# Antibody replacements against Mycolicibacterium acetyl-coenzyme A synthetase

Target, acetyl-coenzyme A synthetase from Mycolicibacterium (possibly one domain): MSALLTAHWNTVTGALWVKCTSSGDVIADVNGVVDELGAYAALTSAGFSRRANWLIVPGAPHLRSLDVTRTA

Starting Fv, numbered sequentially along each chain (residues not marked VH or VL are the target's): VH: QVQLQQSGPGLVKPSQTLSLTCGISGDSGNWNDVTFNWLRQSPSRGLEWLGRTYYISKWRNDYAVSMKSRITINPDTSRNQFSLQLNSVTPEDTAVYYCARYDYLDGSGNFWESQVWGRGTLVTVSS VL: QSVLTQPPSASGTPGQRVTISCSGSSSNIGSSLINWYQQVPGKPPKLLIYYINERASGVSDRFSGSKSGTSASLAISGLQSEDEADYYCEADDSNTNSQVFGGGTKLTVL

This is the structural model for those sequences.
Amino acid sequence: MSALLTAHWNTVTGALWVKCTSSGDVIADVNGVVDELGAYAALTSAGFSRRANWLIVPGAPHLRSLDVTRTA
Amino acid sequence: QVQLQQSGPGLVKPSQTLSLTCGISGDSGNWNDVTFNWLRQSPSRGLEWLGRTYYISKWRNDYAVSMKSRITINPDTSRNQFSLQLNSVTPEDTAVYYCARYDYLDGSGNFWESQVWGRGTLVTVSS
Amino acid sequence: QSVLTQPPSASGTPGQRVTISCSGSSSNIGSSLINWYQQVPGKPPKLLIYYINERASGVSDRFSGSKSGTSASLAISGLQSEDEADYYCEADDSNTNSQVFGGGTKLTVL
Repeated sequence: MSALLTAHWNTVTGALWVKCTSSGDVIADVNGVVDELGAYAALTSAGFSRRANWLIVPGAPHLRSLDVTRTA
Repeated sequence: QVQLQQSGPGLVKPSQTLSLTCGISGDSGNWNDVTFNWLRQSPSRGLEWLGRTYYISKWRNDYAVSMKSRITINPDTSRNQFSLQLNSVTPEDTAVYYCARYDYLDGSGNFWESQVWGRGTLVTVSS
Repeated sequence: QSVLTQPPSASGTPGQRVTISCSGSSSNIGSSLINWYQQVPGKPPKLLIYYINERASGVSDRFSGSKSGTSASLAISGLQSEDEADYYCEADDSNTNSQVFGGGTKLTVL
């Protein structure tokens, strides 16, 4: 797997951000994401694509993680 | 360096309430972006997660389904600690009990899961 | 009975590669990132791997993890005597909103 970008979503605060795995830099930041449909829409609007569904982060019940790529 | 110090009795009689406390020390005062967990471990049941408490806009609790009717976990920010109360104990509750803090952010604010565990407290439930 | 299934034991000789499996279901491993823990006798579990294949601070690059479907695997390359320990997998279960663990695997280094 060559996922260089990871999206994170806090399902309680509505914060969604995309991090470059290699640099650790946050390269996109969206607020007000209140549900799963909105989370996918936010990624698409910010120019990212996914091939899987959100995964639960163990020990962090409000956090979701999803590998993404830039949309060509 | 964050450290967890567990305290509480090592022997509890059946039908009584088990009470344990986990004190937090070190350079942490951050109750955001962490969860505070109780777990236990025994030869017959292995490693079990009991529940957690955490603060996101308000204090929240999640408890293992098997424990929901008997368990309470409370934060105490004024004493920088959190507690476990387990009611109506039986010999099946004999275990080493652990508290653990799961952190979500490193010192730079990037997601980096790290964990701090207490040393464990053997609690024996016996007449 | 643990929710996740691990072999109760595993073994290898120094320098070998050993894998430890962890089997679950679509509600846990299938929908969750995976943590792995190392535990030596008398001490609490220590986080080894998180996010399926991210090493915790100070963990050797000899340790790696993977996930496929409803199964996860921990791999230890270049096996060393200090790797002798118990190993546990962990996931969240979406049906029960709970953290769930494997039964543990005792690794012996021959």

All structures were computed, so every binding effect described is a prediction rather than a measurement.

## VH Glu54, VH Arg104, VL Arg31

This candidate had glutamate in place of VH Tyr54, which touched Pro61; arginine in place of VH Tyr104, which hydrogen-bonded to Gly59 and Ala60 and contacted His62 and Leu63; and arginine in place of VL Ser31, a backbone partner of Ile56.

The combination was predicted to be tolerated, leaving the starting design as the current lead. Both new VH residues only grazed His62, and VH Thr35 lost its bond to Gly59, suggesting that the lost contacts were dispensable here. VL Arg31 kept the backbone bond but approached the like-charged Arg64.

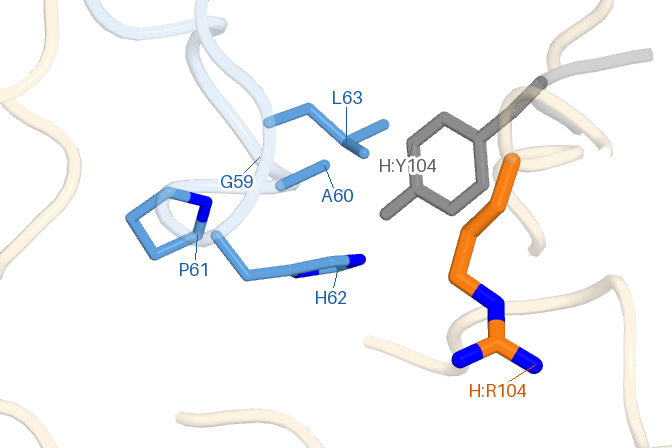
Arginine (orange) in place of VH Tyr104 (gray), with target Gly59 to Leu63 (blue). Here and below, any dashes link polar atoms that lie close in one sampled model; the text follows the consensus of the predictions, so the two can differ.

## VL Tyr32, His51, Gln-independent Phe92

Tyrosine stood in place of VL Ser32, which hydrogen-bonded to the Ile56 backbone; histidine in place of VL Tyr51, which touched His8; and phenylalanine in place of VL Asp92, which contacted Ile56 and Pro58.

These replacements were expected to reduce affinity sharply. No reliable binding mode emerged, perhaps because two added rings crowded the region around Ile56.

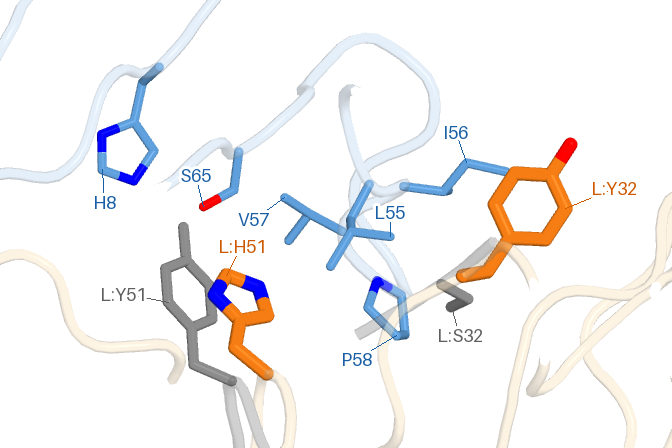
VL His51 and Tyr32 overlaid on the lead's pose, with His8 and Ile56.

## VH Val35, VH Tyr52, VL Val32

The candidate carried valine in place of both VH Thr35 and VL Ser32, which hydrogen-bonded to the Gly59 and Ile56 backbones respectively, and tyrosine in place of VH Arg52, which touched Pro61.

It was predicted to be severely damaging, and its placement was uncertain. Valine lacks a hydroxyl, so lost hydrogen bonding may have contributed.

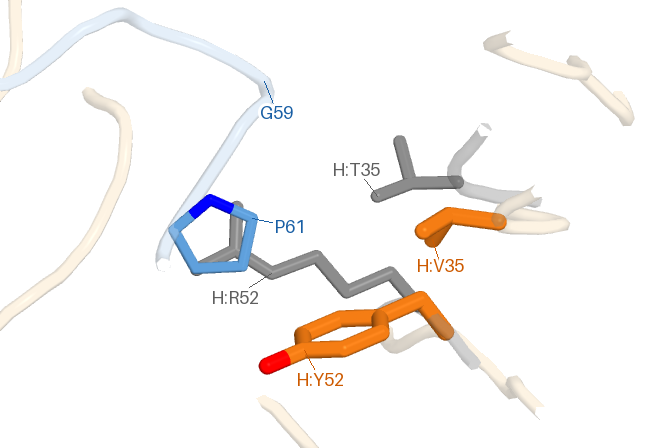
VH Tyr52 and Val35 overlaid on the lead's pose, with Gly59 and Pro61.

## VH Met52, VH Asp56, VL Ser90

Methionine was tried in place of VH Arg52, against Pro61; aspartate in place of VH Ile56, against Val12 and His62; and serine in place of VL Glu90, which grazed Pro58.

Together they were expected to hurt badly. The complex could not be modeled reliably; a charge beside nonpolar Val12 was one possible cause.

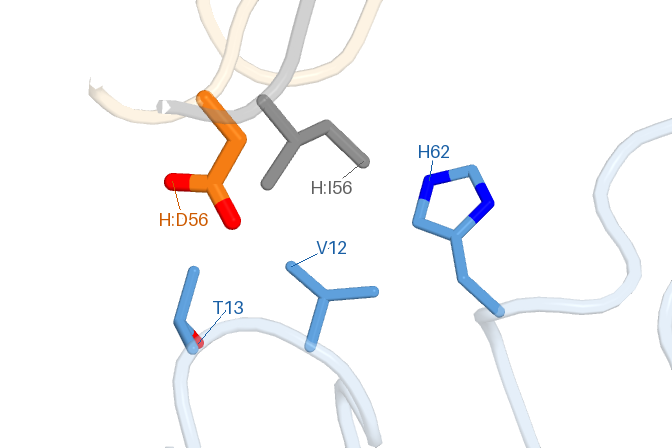
Aspartate in place of VH Ile56, with Val12, Thr13 and His62.

## VH Ala56, VL Thr32, VL Ser33

Alanine in place of VH Ile56, which touched Val12 and His62, accompanied threonine in place of VL Ser32 and serine in place of VL Leu33. Both original VL residues hydrogen-bonded to target Ile56, and the leucine contacted Leu55, Val57 and Pro58.

Reduced affinity was expected. No dependable pose was found, possibly because the smaller side chains gave up nonpolar contact.

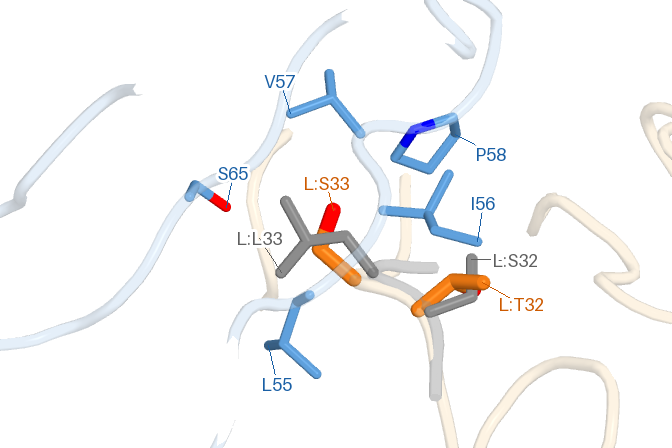
Replacements VL Ser33 and Thr32, with Leu55 to Pro58.

## VL Arg31, Ala32, Phe33

Three hydrogen-bond partners of target Ile56 changed: arginine in place of VL Ser31, alanine in place of VL Ser32 and phenylalanine in place of VL Leu33.

This was predicted to be damaging, with the geometry unresolved. Since VL Arg31 had been tolerated earlier, the missing hydroxyl or the bulky ring seemed likelier causes.

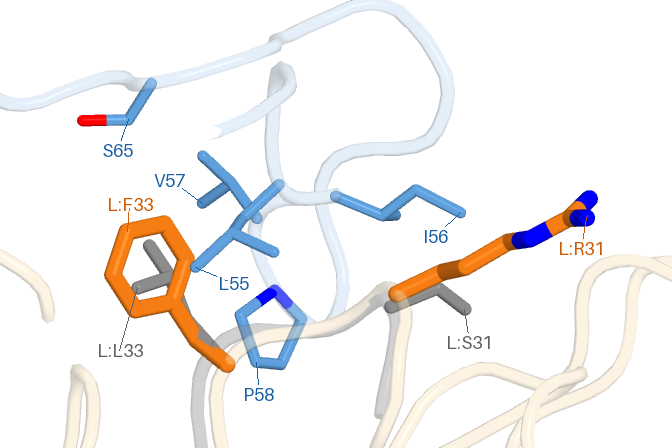
Replacements VL Phe33 and Arg31, with Leu55 to Pro58.

## VH Thr106, VH Pro108, VL Asp33

Threonine in place of VH Asp106 and proline in place of VH Ser108 altered residues without lasting target contacts. Aspartate stood in place of VL Leu33, which touched Leu55, Val57 and Pro58.

The set was expected to enhance affinity and became the current lead. VH Pro108 rested against Trp17 and Val26, while VH Thr106 brushed the target. VL Asp33 kept the Leu55 contact and Ile56 backbone bond, adding a hydrogen bond to Ser65. Both the new nonpolar packing and this polar pairing plausibly contributed.

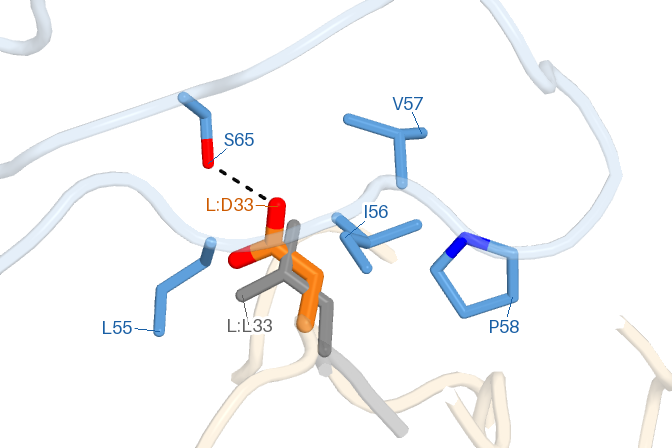
Aspartate in place of VL Leu33, with Leu55, Ile56 and Ser65.

## VH Ile35, VH Leu52, VL Pro33

Isoleucine stood in place of VH Thr35, bonded to Gly59; leucine in place of VH Arg52, against Pro61; and proline in place of VL Asp33, bonded to Ile56 and Ser65.

A large reduction in affinity was expected, and no credible complex resulted. Proline lacks both a backbone amide hydrogen and a polar side chain, which probably disrupted that bonding.

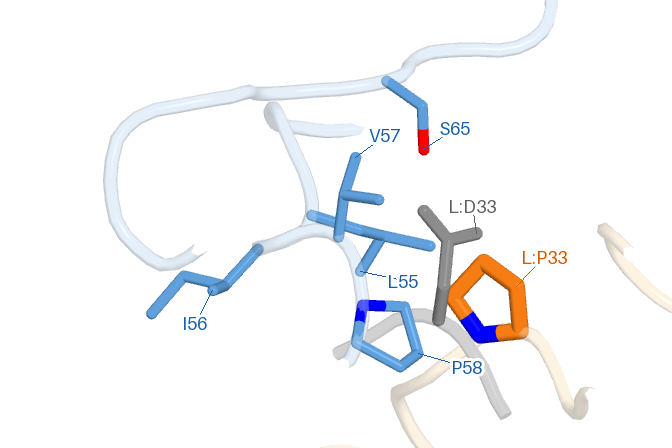
Proline in place of VL Asp33, with Ile56 and Ser65.

## VH Met108, VL Tyr32

This candidate paired methionine in place of VH Pro108, which touched Trp17 and Val26, with tyrosine in place of VL Ser32, bonded to Ile56.

The pair was predicted to be highly damaging. Its contacts were uncertain, but a looser CDR-H3 or a crowded CDR-L1 could have been responsible.

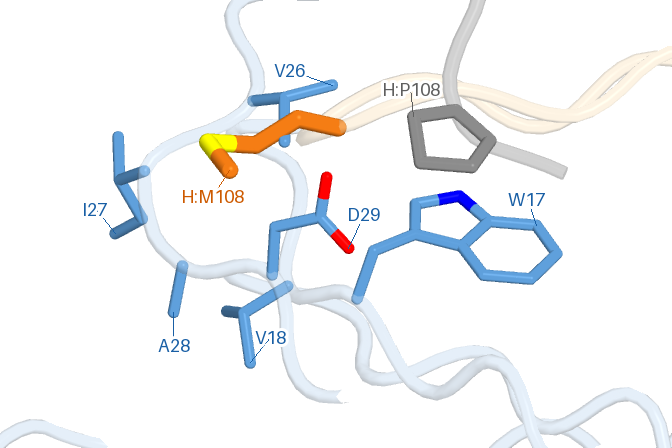
VH Met108 overlaid on the lead's pose, with Trp17 and Val26.

## VH Ser56, VH Tyr108, VL Tyr99

Serine stood in place of VH Ile56, against Val12 and His62, and tyrosine in place of both VH Pro108, against Trp17 and Val26, and VL Gln99, against Pro58.

These changes were expected to hurt greatly. No settled pose emerged; serine may have been too small and the tyrosines too large.

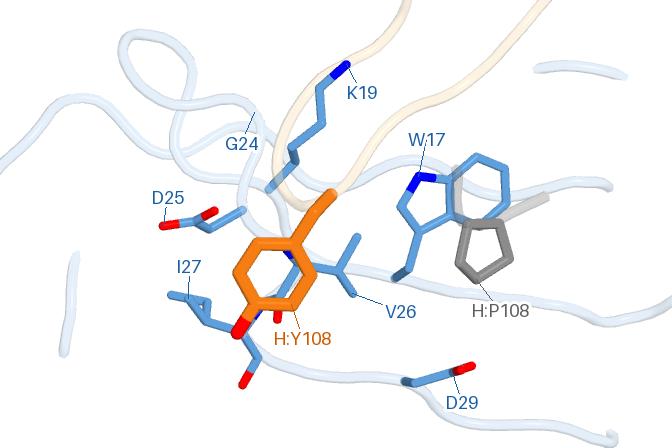
VH Tyr108 overlaid on the lead's pose, with Trp17, Lys19 and Val26.

## VH Trp35, VH Arg104, VL Lys94

Tryptophan was tried in place of VH Thr35, bonded to Gly59; arginine in place of VH Tyr104, against Ala60, His62 and Leu63; and lysine in place of VL Ser94, which grazed Ile56.

The replacements were expected to reduce affinity. VH Trp35 covered Gly59 to Pro61 without the hydrogen bond, and VH Arg104 disengaged. These losses apparently outweighed gains such as a bond between VH Tyr54 and His62.

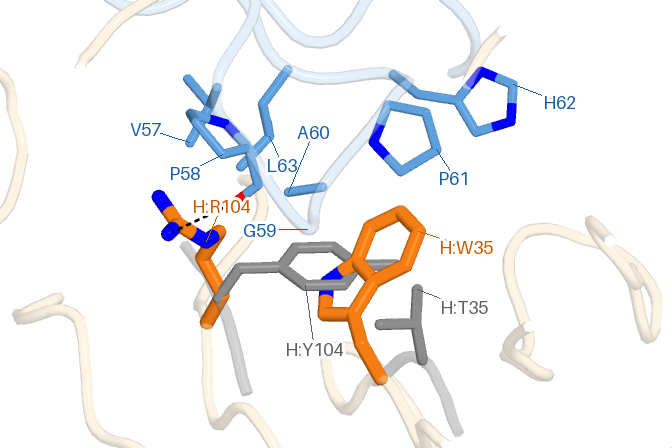
Replacements VH Arg104 and Trp35, with Val57 to Leu63.

## VL Met52, Asp90

Methionine in place of VL Ile52 and aspartate in place of VL Glu90 changed residues that skimmed Leu55 and Pro58 respectively.

The pair was predicted to be damaging. Both contacts remained marginal and others appeared elsewhere, so the contacts did not explain the result.

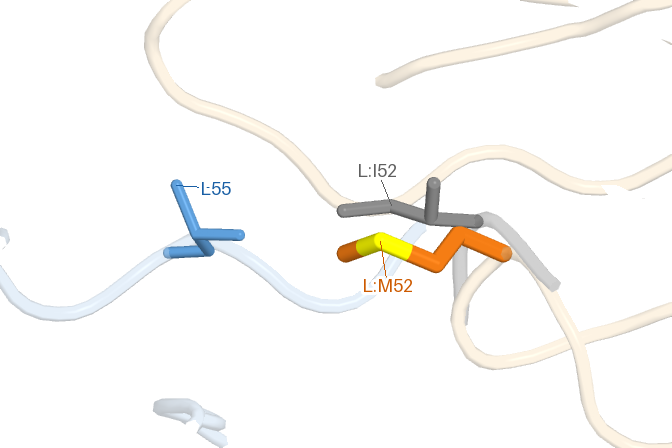
Methionine in place of VL Ile52, with Leu55.

## VH Leu54, VH Thr112, VL Phe90

Leucine stood in place of VH Tyr54, against Pro61; threonine in place of VH Trp112, then without steady contact; and phenylalanine in place of VL Glu90, which grazed Pro58.

This combination was expected to hurt. VH Leu54 retained Pro61 and VL Phe90 met Pro58, but VH Tyr104 left His62 and VH Pro108 left Trp17. Despite other gains, CDR-H3 may have shifted unfavorably.

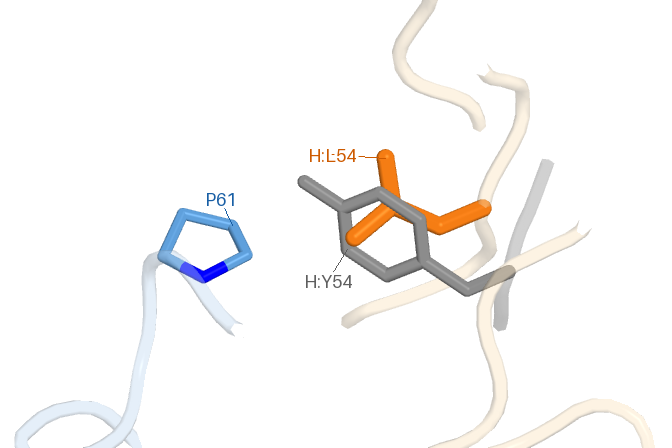
Leucine in place of VH Tyr54, with Pro61.

## VH Pro105, VL Gln92

Proline was tried in place of VH Leu105, which brushed Trp17 and Leu63, and glutamine in place of VL Asp92, which touched Ile56.

Predicted to be advantageous, this candidate became the current lead. VH Pro105 packed against Trp17 and Leu63, while VL Gln92 contacted Ile56 and Pro58 and hydrogen-bonded to the Gly59 backbone. Proline may have stiffened the loop, and glutamine offered greater reach and a donor group that aspartate lacks.

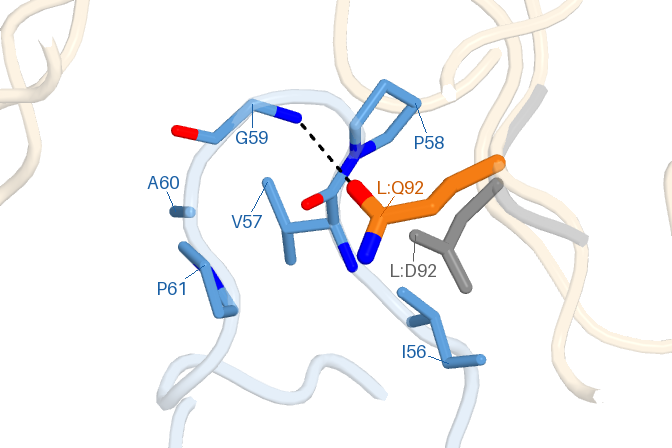
Glutamine in place of VL Asp92, with Ile56 to Pro61.

## VH Phe102, Ser104, Ala107

The candidate had phenylalanine in place of VH Tyr102, against Pro58 and Gly59; serine in place of VH Tyr104, against Ala60 and His62; and alanine in place of VH Gly107, which grazed Ala15 and Trp17.

The set was expected to help and was carried forward as the current lead. VH Phe102 kept only Gly59, VH Ser104 kept only Ala60, and VH Ala107 remained peripheral. However, VH Tyr54 gained packing and a hydrogen bond with His62, and VH Thr106 settled against Thr13. Removing bulk may have let these neighbors fit more closely.

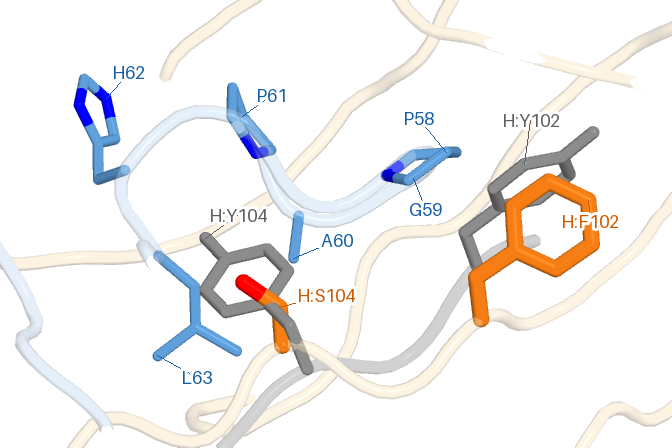
Replacements VH Ser104 and Phe102, with Pro58 to Leu63.

## VH Ile29, VH Tyr104, VL Leu33

Isoleucine stood in place of VH Gly29, which lacked steady contact; tyrosine in place of VH Ser104, against Ala60; and leucine in place of VL Asp33, bonded to Ile56 and Ser65.

The changes were expected to reduce affinity greatly. VL Leu33 regained Val57 but lost the Ser65 bond, and VH Phe102 left Gly59. Backbone bonds from VH Pro105 to Asn10 and VH Thr106 to Thr13 also vanished, suggesting a displaced CDR-H3.

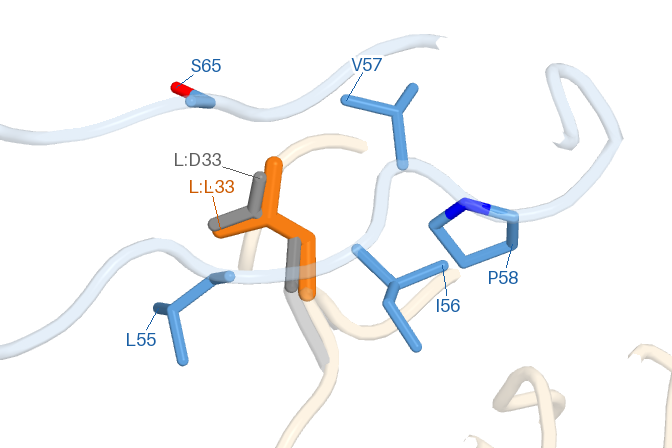
Leucine in place of VL Asp33, with Leu55, Val57 and Ser65.

## VH Thr104, Gly107, Tyr112

Threonine was tried in place of VH Ser104, against Ala60; glycine in place of VH Ala107, which grazed Ala15 and Trp17; and tyrosine in place of VH Trp112, now against Val57 and Leu63.

They were predicted to be damaging. VH Thr104 and VH Tyr112 bonded to the Pro61 and Pro58 backbones respectively, but the latter lost Leu63 and VH Phe102 lost Gly59. Packing or loop rigidity perhaps mattered more than extra hydrogen bonds.

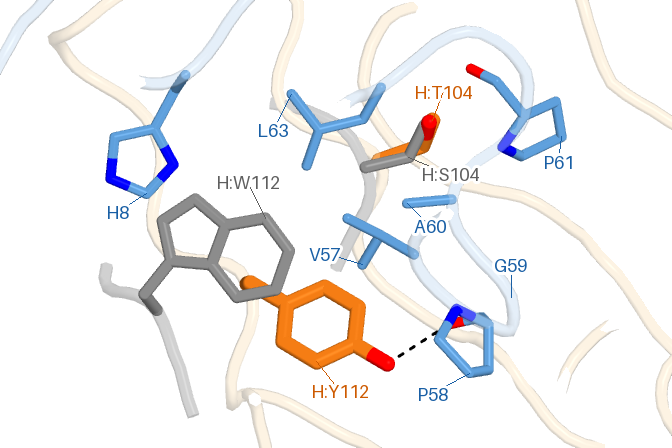
Replacements VH Tyr112 and Thr104, with Val57, Pro58, Pro61 and Leu63.

## VH Trp104, Leu108

Tryptophan in place of VH Ser104, which touched Ala60, accompanied leucine in place of VH Pro108, which touched Trp17 and Val26.

This pair was expected to hurt severely. VH Trp104 reached Pro61 and VH Ala107 met Trp17, but VH Leu108 disengaged, VH Pro105 left Trp17, and the bonds to Asn10 and Thr13 disappeared. Added bulk and lost rigidity probably distorted the loop.

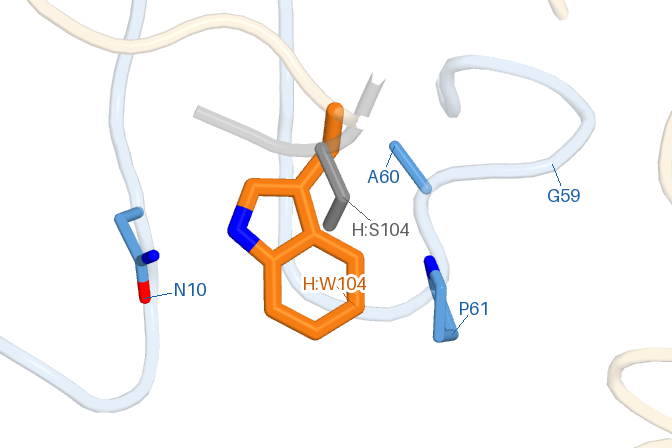
Tryptophan in place of VH Ser104, with Asn10 and Gly59 to Pro61.

## The combined replacements

The best design carried VH Phe102, Ser104, Pro105, Thr106, Ala107 and Pro108 with VL Asp33 and Gln92. Together they were expected to enhance affinity greatly over the start, and the interface was modeled with confidence.

Final sequence: VH: QVQLQQSGPGLVKPSQTLSLTCGISGDSGNWNDVTFNWLRQSPSRGLEWLGRTYYISKWRNDYAVSMKSRITINPDTSRNQFSLQLNSVTPEDTAVYYCARFDSPTAPGNFWESQVWGRGTLVTVSS VL: QSVLTQPPSASGTPGQRVTISCSGSSSNIGSSDINWYQQVPGKPPKLLIYYINERASGVSDRFSGSKSGTSASLAISGLQSEDEADYYCEAQDSNTNSQVFGGGTKLTVL

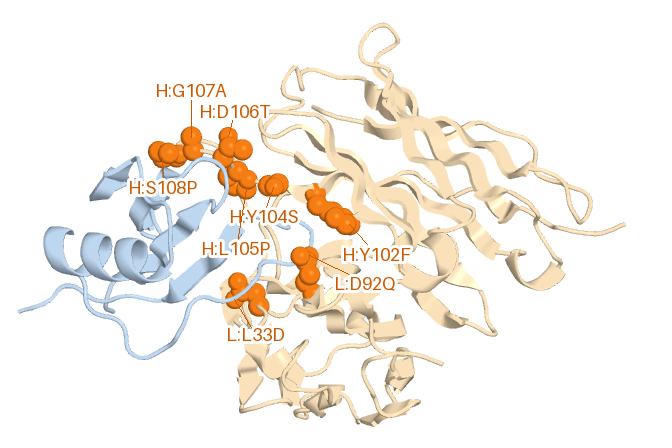
The final complex, with the target pale blue, the binder pale orange and changed side chains as orange spheres.

The predictions favored hydrogen bonds to the target's Ile56 and Gly59 backbone, through the VL 31 and 33 backbones, serine at VL 32, threonine at VH 35 and glutamine at VL 92, with aspartate at VL 33 also reaching Ser65. They favored prolines at VH 105 and 108 against the nonpolar Trp17, Val26 and Leu63, small serine at VH 104, and threonine at VH 106 beside Thr13. VH Tyr54, Ile56, Phe102 and Trp112 supplied further aromatic or aliphatic packing.

Candidates that replaced VL Ser32 or VH Thr35, Arg52, Ile56, Pro108 or Trp112, or that enlarged VH Ser104, were consistently predicted to lose affinity. The predictions thus argued for avoiding such changes, although none was tested alone.